A nanobody interface with a PqqD family protein

A phenylalanine on a short helix, covered by both framework and loop residues of the binder, marked the site on this target, a PqqD family protein from Eubacterium (possibly a single domain of it). The binder was a 124-residue nanobody, numbered sequentially along its chain. All structures and effects came from computational prediction, and none was confirmed by experiment.

Target sequence: MKIKEGFILRKVGGSNVIVPTGNETNEFNGMITTNDTGAFIFEKLQSGMNSDEIVKTITEEFEIDSETATKDVEKFIEKMKDANIFE

Starting nanobody: QVQLQESGGGLVQAGGSLKLSCTASGLTVSTADMGWFRQIARKKREFVASIVRSGGLINYLDSVKGRFIISRDDAKNTLYLQMNSLKPEDTAVYYCAADNDPLGVTIWGKMKYWGQGTQVTVSS

Here is the predicted structure of the unmutated complex.
């Protein structure tokens, strides 16, 4: 499962924004905003990690137990499928 | 059960002002990403303004920047849109929208909750 080329993560005013390439950060069609956990998951998906690897990495980087991390990763992936950002 | 209820629409002359309100129930506005959208007759709904739950990111449609101000009153659980220097092209049904995803993920093209809309008509 791979994120389409041309989506980038930016931090704007303390918020995390995922936008298509070529759009301004204030363009709204296709814009996704997320918290720091979601931004971390997005970056790991872009790097090619699978969900199990991401869960392990989250538990090492954040004070989040494995069960919560699994739920967060699964829900994030569902949201990204809804946004049609996977190849 | 989440409900969003818009009010404050009406008829106004060009150059005038209106303030729209959106009162939420079943949802706490300080924990939700919220925005205003509008639908001009027989056209697709378009984004107008947004505020993320932290309050740290506010965005506007380019054609309304400097004229419209989005704000939030957490104590009244209400989102506002102050519309100044109104033009006939601002005539539309205005919708309040919200998304309270616990992970904070908001797809602004696919907001989860919507109000019923309030008509704004700007005469020349």
């Amino acid at each position: 499962m791979k994120i389409k080329e041309g989506f980038i993560l930016r931090k704007v005013g303390g918020s995390n924004v995922i936008v298509p390439t070529g759009n301004e950060t204030n363009e709204f069609n296709g814009m996704i905003t997320t918290n720091d956990t979601g931004a971390f998951i997005f970056e790991k998906l872009q790097s090619g990690m699978n969900s199990d690897e991401i869960v392990k990495t989250i538990t090492e980087e954040f004070e989040i137990d494995s069960e919560t991390a699994t739920k967060d990763v699964e829900k994030f992936i569902e949201k990204m499928k809804d946004a049609n950002i996977f190849e | 059960q989440v409900q969003l209820q818009e009010s404050g629409g009406g008829l106004v002359q060009a150059g005038g002002s209106l303030k729209l309100s959106c009162t939420a129930s079943g949802l706490t506005v300080s924990t939700a990403d919220m925005g205003w959208f509008r639908q001009i007759a027989r056209k697709k709904r378009e984004f107008v303004a947004s505020i993320v739950r932290s309050g740290g990111l506010i965005n506007y449609l380019d054609s309304v920047k400097g004229r419209f101000i989005i704000s939030r009153d957490d104590a009244k659980n209400t989102l506002y849109l102050q519309m100044n220097s109104l033009k006939p092209e601002d005539t539309a049904v205005y919708y309040c929208a919200a998304d309270n995803d616990p992970l904070g993920v908001t797809i602004w093209g696919k907001m989860k909750y919507w109000g019923q809309g309030t008509q704004v008509t700007v005469s020349s």

Initially, the binder's Phe47, Ser50, Asn59 and Trp108 surrounded that residue, target Phe28. CDR2 reached target Val12 and Ser15, while CDR3 formed backbone hydrogen bonds with target Met31 and Thr33 and lay against the helix spanning Asp72 to Ala83. Each step made substitutions in the nanobody and was compared with the parent sequence, the best design up to that point.

Step 1. Val105Tyr with Lys110Tyr was computed to be strongly unfavorable and was discarded. Val105 had rested against target Phe76 and Lys79. The larger tyrosine reached Gly38 and Lys75, while binder Leu103 lost contact with Phe76, which suggested crowding. Tyr110 met target Ala83 but gave up the lysine's hydrogen bond to the Asp82 backbone.

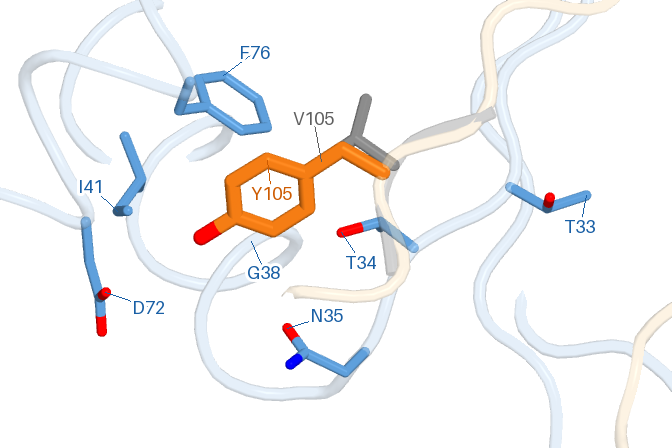
Val105Tyr near target Gly38 and Phe76, with the old side chain in gray, the new one in orange and target residues in blue. In every panel, a dashed line is a polar contact in that particular model; only those that persist from model to model count as bonds in the text.

Step 2. Gly55Thr and Asn59Phe were together computed to be favorable and entered the parent sequence. Gly55 had lacked a steady partner, whereas threonine touched target Gly14 and hydrogen-bonded to Ser15. Phe59 kept the asparagine's contact with target Phe28 and added Met31, plausibly a better match for these nonpolar side chains.

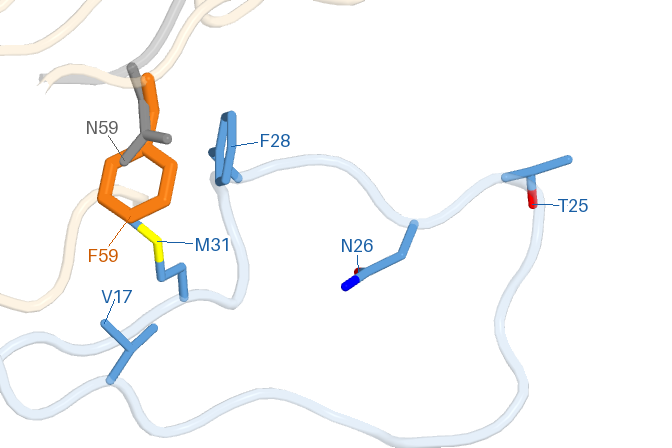
Asn59Phe beside target Phe28 and Met31.

Step 3. The combination of Thr106His and Gly109Leu was computed to be strongly unfavorable and was dropped. In the parent sequence, these positions had made main-chain hydrogen bonds with target Thr33 and Asn29, respectively. The variant could not be placed reliably, so crowding of the closely paired backbones was only a possible explanation.

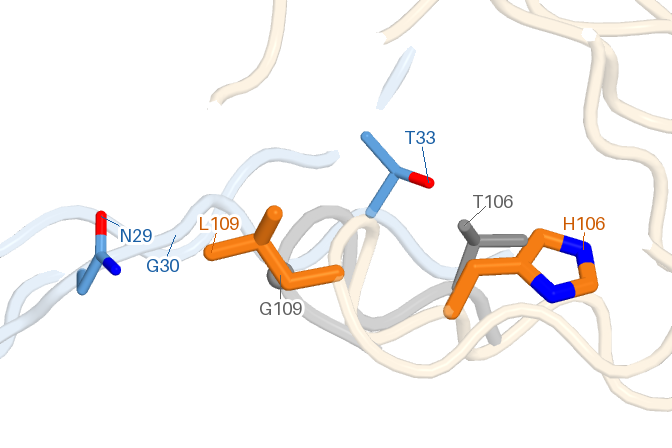
Thr106His and Gly109Leu with target Asn29, Gly30 and Thr33.

Step 4. Asp101Val with Thr106Leu was computed to be highly unfavorable, leaving the parent sequence unchanged. Valine could not form the aspartate's salt bridge to target Lys79, and leucine added bulk where the main chain paired with Thr33. No dependable complex emerged to show which mattered.

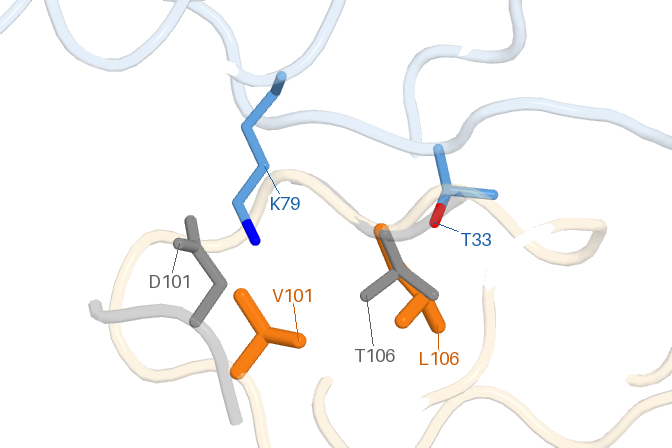
Thr106Leu and Asp101Val with target Thr33 and Lys79.

Step 5. Ser54Lys and Ile107Leu, computed to be favorable as a pair, were carried forward. Neither residue at position 54 engaged the target steadily. Leu107 retained the isoleucine's contacts with target Asp82 and Ala83 and also reached Ile32, perhaps because branching farther from the backbone suited this recess. Elsewhere, binder Phe59 gained target Val17, and binder Lys110 lost its bond to Asp82.

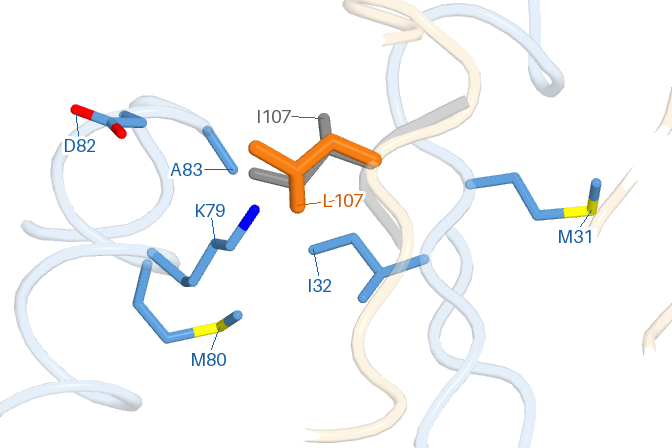
Ile107Leu among target Ile32, Lys79, Asp82 and Ala83.

Step 6. Leu57Tyr with Val105Gln was computed to be unfavorable and was not kept. Tyr57 added target Gly13 to the existing Val12 contact. Gln105 preserved contact with target Phe76 and Lys79 and added Thr34, but binder Asp101 no longer lay as closely against Lys79. A longer, polar side chain may have fitted poorly beside Phe76.

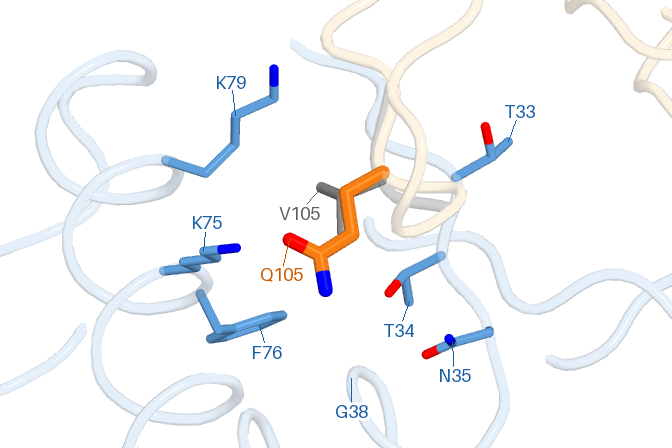
Val105Gln near target Thr34, Phe76 and Lys79.

Step 7. Together, Leu57His and Asp101Tyr were computed to be favorable, and both joined the parent sequence. His57 touched target Val12 and Gly13, as tyrosine had. Tyr101 gave up the salt bridge but lay along target Lys75 and Lys79 and hydrogen-bonded to the Lys75 backbone; aromatic rings can sit well on the hydrocarbon portion of lysines. Binder Leu103 also gained backbone hydrogen bonds with target Thr34 and Asn35.

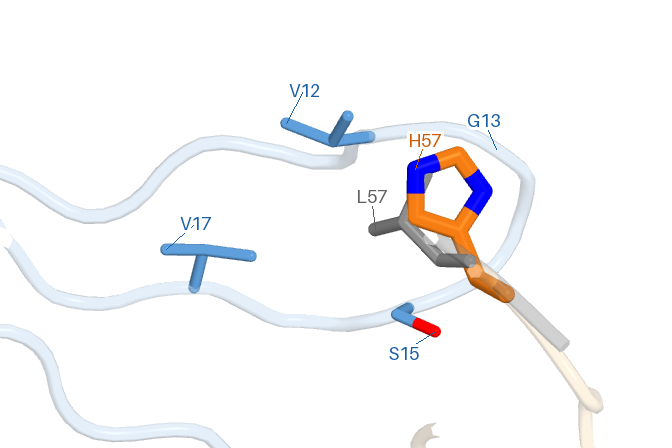
Leu57His near target Val12, Gly13 and Ser15.

Step 8. The pair Thr55Ser and Thr106Val was computed to be unfavorable and was set aside. Ser55 still hydrogen-bonded to target Ser15 but no longer nestled against it, consistent with the missing methyl group. Val106 kept the main-chain bond to target Thr33, so the contacts did not reveal any cost of losing its hydroxyl.

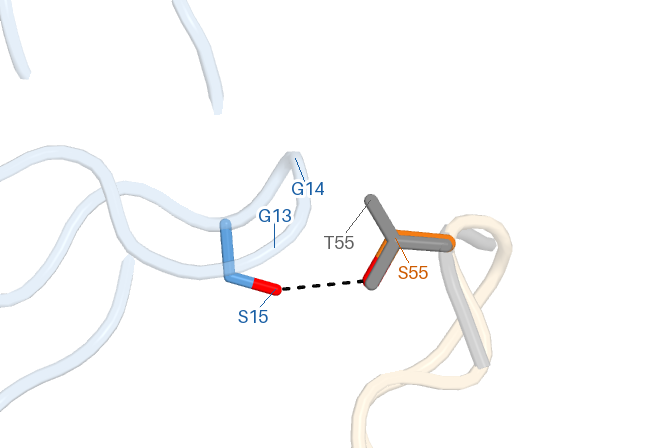
Thr55Ser beside target Gly13, Gly14 and Ser15.

Step 9. Asp33Ala in CDR1, combined with Val105Trp, was computed to be strongly unfavorable and was rejected. Binder Asp33 had only grazed target Thr33, whereas Val105 had sat against Phe76 and Lys79. The variant's placement was uncertain. Tryptophan may have been too large, as suspected for tyrosine, though a role for the aspartate could not be excluded.

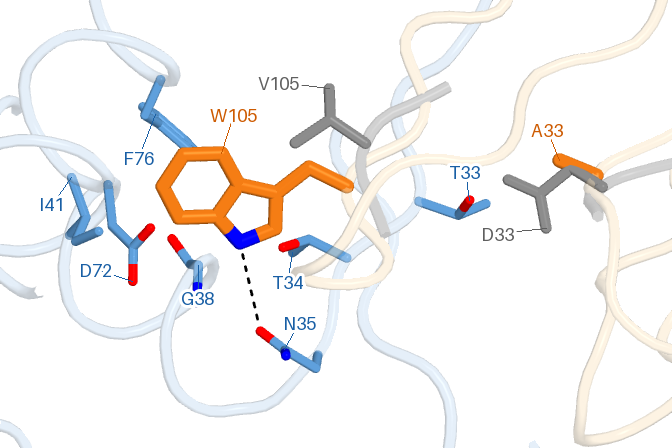
Val105Trp and Asp33Ala with target Thr33, Asn35 and Phe76.

Step 10. His57Ile with Trp108Leu was computed to be unfavorable, and the parent sequence stood. Ile57 exchanged target Val12 and Gly13 for Ser15. Leu108 held on to target Met31 through both backbone and side chain, but lost the tryptophan's contact and hydrogen bond with Thr33, as might be expected without the broad indole and its NH. A new salt bridge from binder Asp99 to target Lys79 evidently did not compensate.

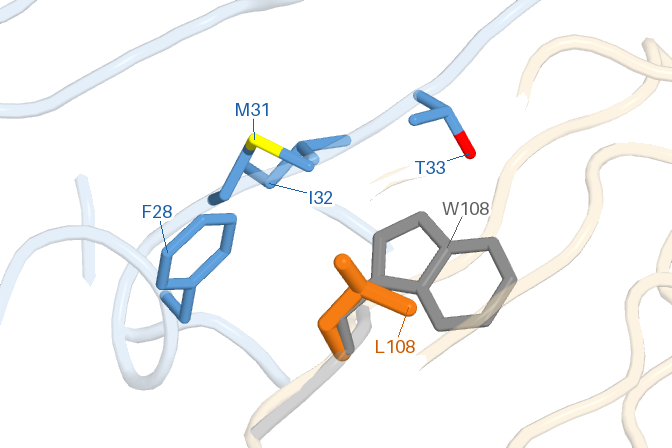
Trp108Leu with target Phe28, Met31 and Thr33.

Step 11. Gly104Thr and Gly109Tyr were jointly computed to be highly unfavorable and were discarded. Both glycines had only brushed the target. Thr104 now met target Asn35, and Tyr109 reached Phe28 and hydrogen-bonded to the Ala83 backbone. However, binder Leu103 lost backbone bonds with target Thr34 and Asn35, suggesting that the added side chains had shifted the loop.

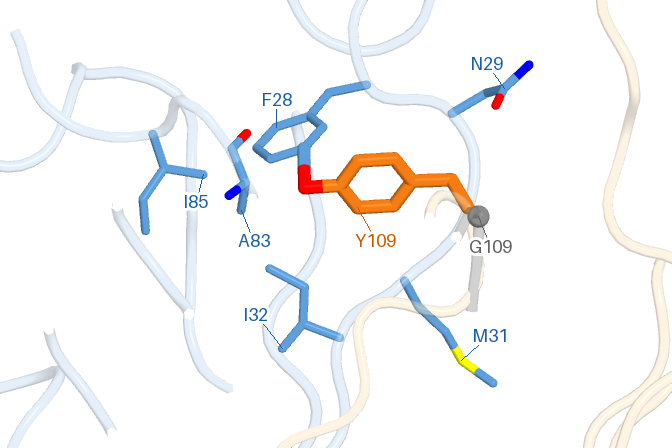
Gly109Tyr near target Phe28, Asn29 and Ala83.

Step 12. Leu103Ser with Trp108Asn was computed to be strongly unfavorable and was not retained. Leu103 had lain against target Thr37, Asp72 and Phe76, and Trp108 against Met31 and Thr33. Small polar replacements presumably removed much of the buried surface at both places, although no trustworthy arrangement was obtained.

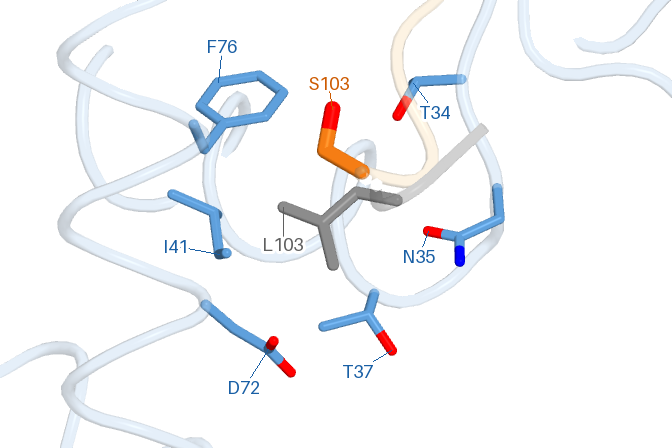
Leu103Ser, overlaid on the parent's pose, near target Thr37, Asp72 and Phe76.

Step 13. Leu103Tyr and Thr106Ser, computed to be very unfavorable together, were dropped. Tyr103 touched target Asp72 and Lys75 but lost the leucine's contacts with Thr37 and Phe76 and its backbone bond to Thr34, so the ring appeared to sit differently in the pocket. Ser106 maintained the main-chain bond to target Thr33.

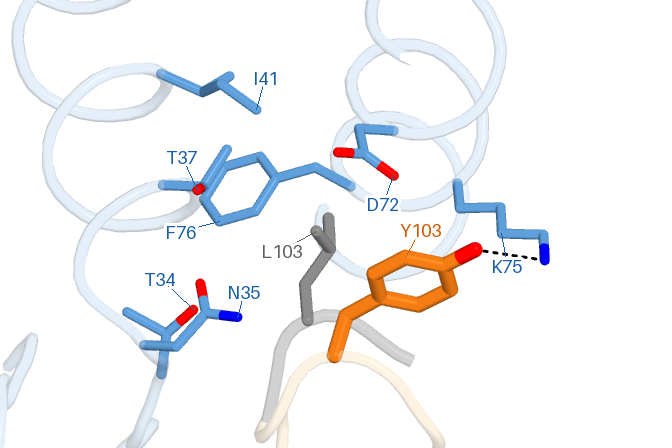
Leu103Tyr among target Asn35, Asp72, Lys75 and Phe76.

Step 14. Tyr101His with Gly109Asn was computed to be unfavorable and did not replace the parent sequence. His101 still lay along target Lys75 and Lys79 but lacked the hydrogen bond to the Lys75 backbone, probably being too short to reach it. Asn109, like the glycine, made only glancing contact, here with target Asn29 and Gly30.

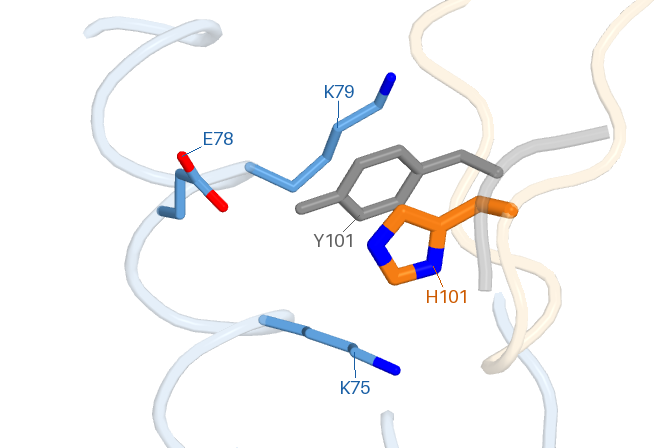
Tyr101His beside target Lys75, Glu78 and Lys79.

Step 15. The combination of Tyr101Gln and Leu103Trp was computed to be strongly unfavorable and was rejected. Gln101 lost target Lys75 and scarcely met Lys79. Trp103 hydrogen-bonded to target Asp72 and kept Phe76, but gave up Thr37 and the backbone bond to Thr34. A larger residue thus seemed to offer no better fit.

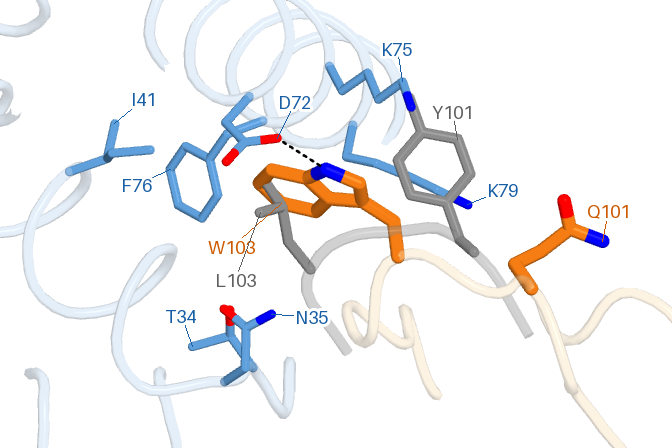
Leu103Trp and Tyr101Gln with target Asp72, Lys75, Phe76 and Lys79.

Step 16. Tyr101Arg with Leu103Phe was computed to be highly unfavorable and was set aside. Arg101 replaced the tyrosine's contacts with a positive charge close to target Lys79, a likely source of repulsion. Phe103 preserved the leucine's contacts with target Thr37, Asp72 and Phe76, yet lost some of the backbone bonding to Thr34 and Asn35.

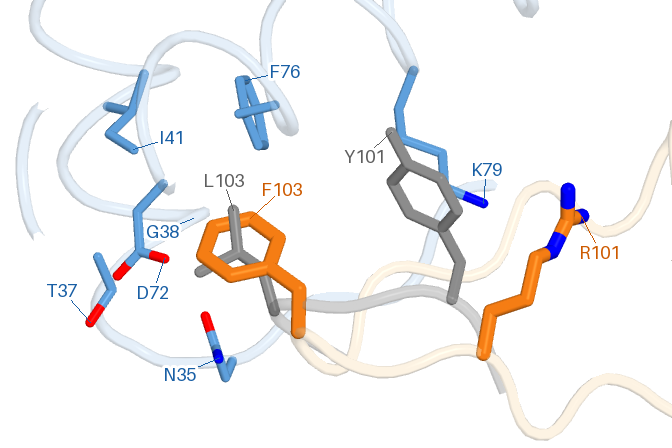
Leu103Phe and Tyr101Arg with target Thr37, Asp72, Phe76 and Lys79.

Step 17. Leu103Thr and Trp108His were together computed to be strongly unfavorable and were not kept. Thr103 preserved the backbone bonds but no longer reached target Thr37 or Phe76. His108 reproduced the tryptophan's contacts with a smaller ring, while binder Phe47 shifted from target Phe28 to Met31. Hydrogen bonds apparently could not make up for reduced nonpolar contact.

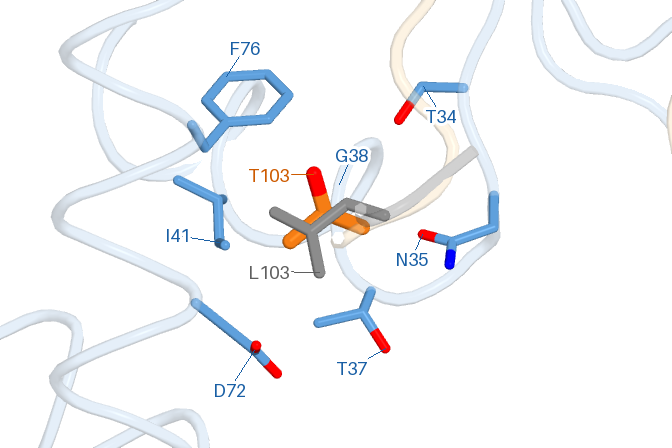
Leu103Thr near target Thr34, Asn35, Thr37 and Phe76.

Step 18. Asp33Tyr with Gly104Leu was computed to be strongly unfavorable and was discarded. Binder Asp33 had lightly touched target Thr33, and Gly104 had skimmed Thr33, Thr34 and Asn35. The variant had no reliable placement, possibly because there was little room for bulk along this strand.

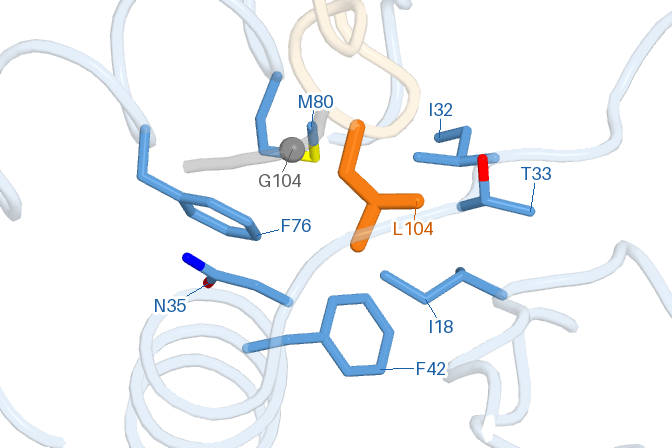
Gly104Leu, overlaid on the parent's pose, near target Thr33, Asn35 and Phe76.

The best design was the product of step 7, carrying Ser54Lys, Gly55Thr, Leu57His, Asn59Phe, Asp101Tyr and Ile107Leu. It was computed to be far more favorable than the starting nanobody, and its interface was predicted with confidence.

Final nanobody: QVQLQESGGGLVQAGGSLKLSCTASGLTVSTADMGWFRQIARKKREFVASIVRKTGHIFYLDSVKGRFIISRDDAKNTLYLQMNSLKPEDTAVYYCAADNYPLGVTLWGKMKYWGQGTQVTVSS

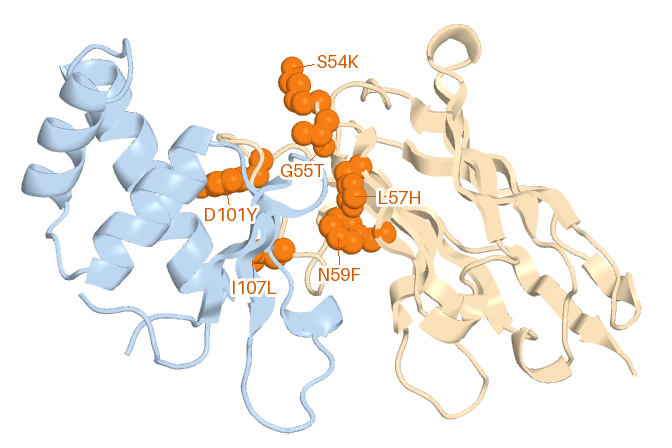
The final complex, with the target in pale blue, the binder in pale orange and side chains that differ from the start as orange spheres.

Because substitutions came in pairs, preferences at single positions remained inferences. The predictions favored a CDR3 whose backbone bonded to target Met31 and Thr33 through Asn35, with glycine at binder positions 104 and 109 and threonine at 106. Against the target helix, they favored moderately sized aliphatic residues: Leu103 and Val105 at Phe76, and Leu107 between Ile32 and Ala83. They favored aromatic residues on either side, with Tyr101 along target Lys75 and Lys79, and Phe47, Phe59 and Trp108 over target Phe28, Met31 and Thr33. At the target's Val12 to Ser15 turn, the preferred binder residues were Thr55 and His57.

The predictions disfavored designs with aromatic or small polar residues at binder position 103, larger residues at 105, smaller ones at 108, replacements for Thr106 or either CDR3 glycine, or a positive charge at 101 beside target Lys79. New contacts generally did not help when the existing fit of CDR3 was disturbed.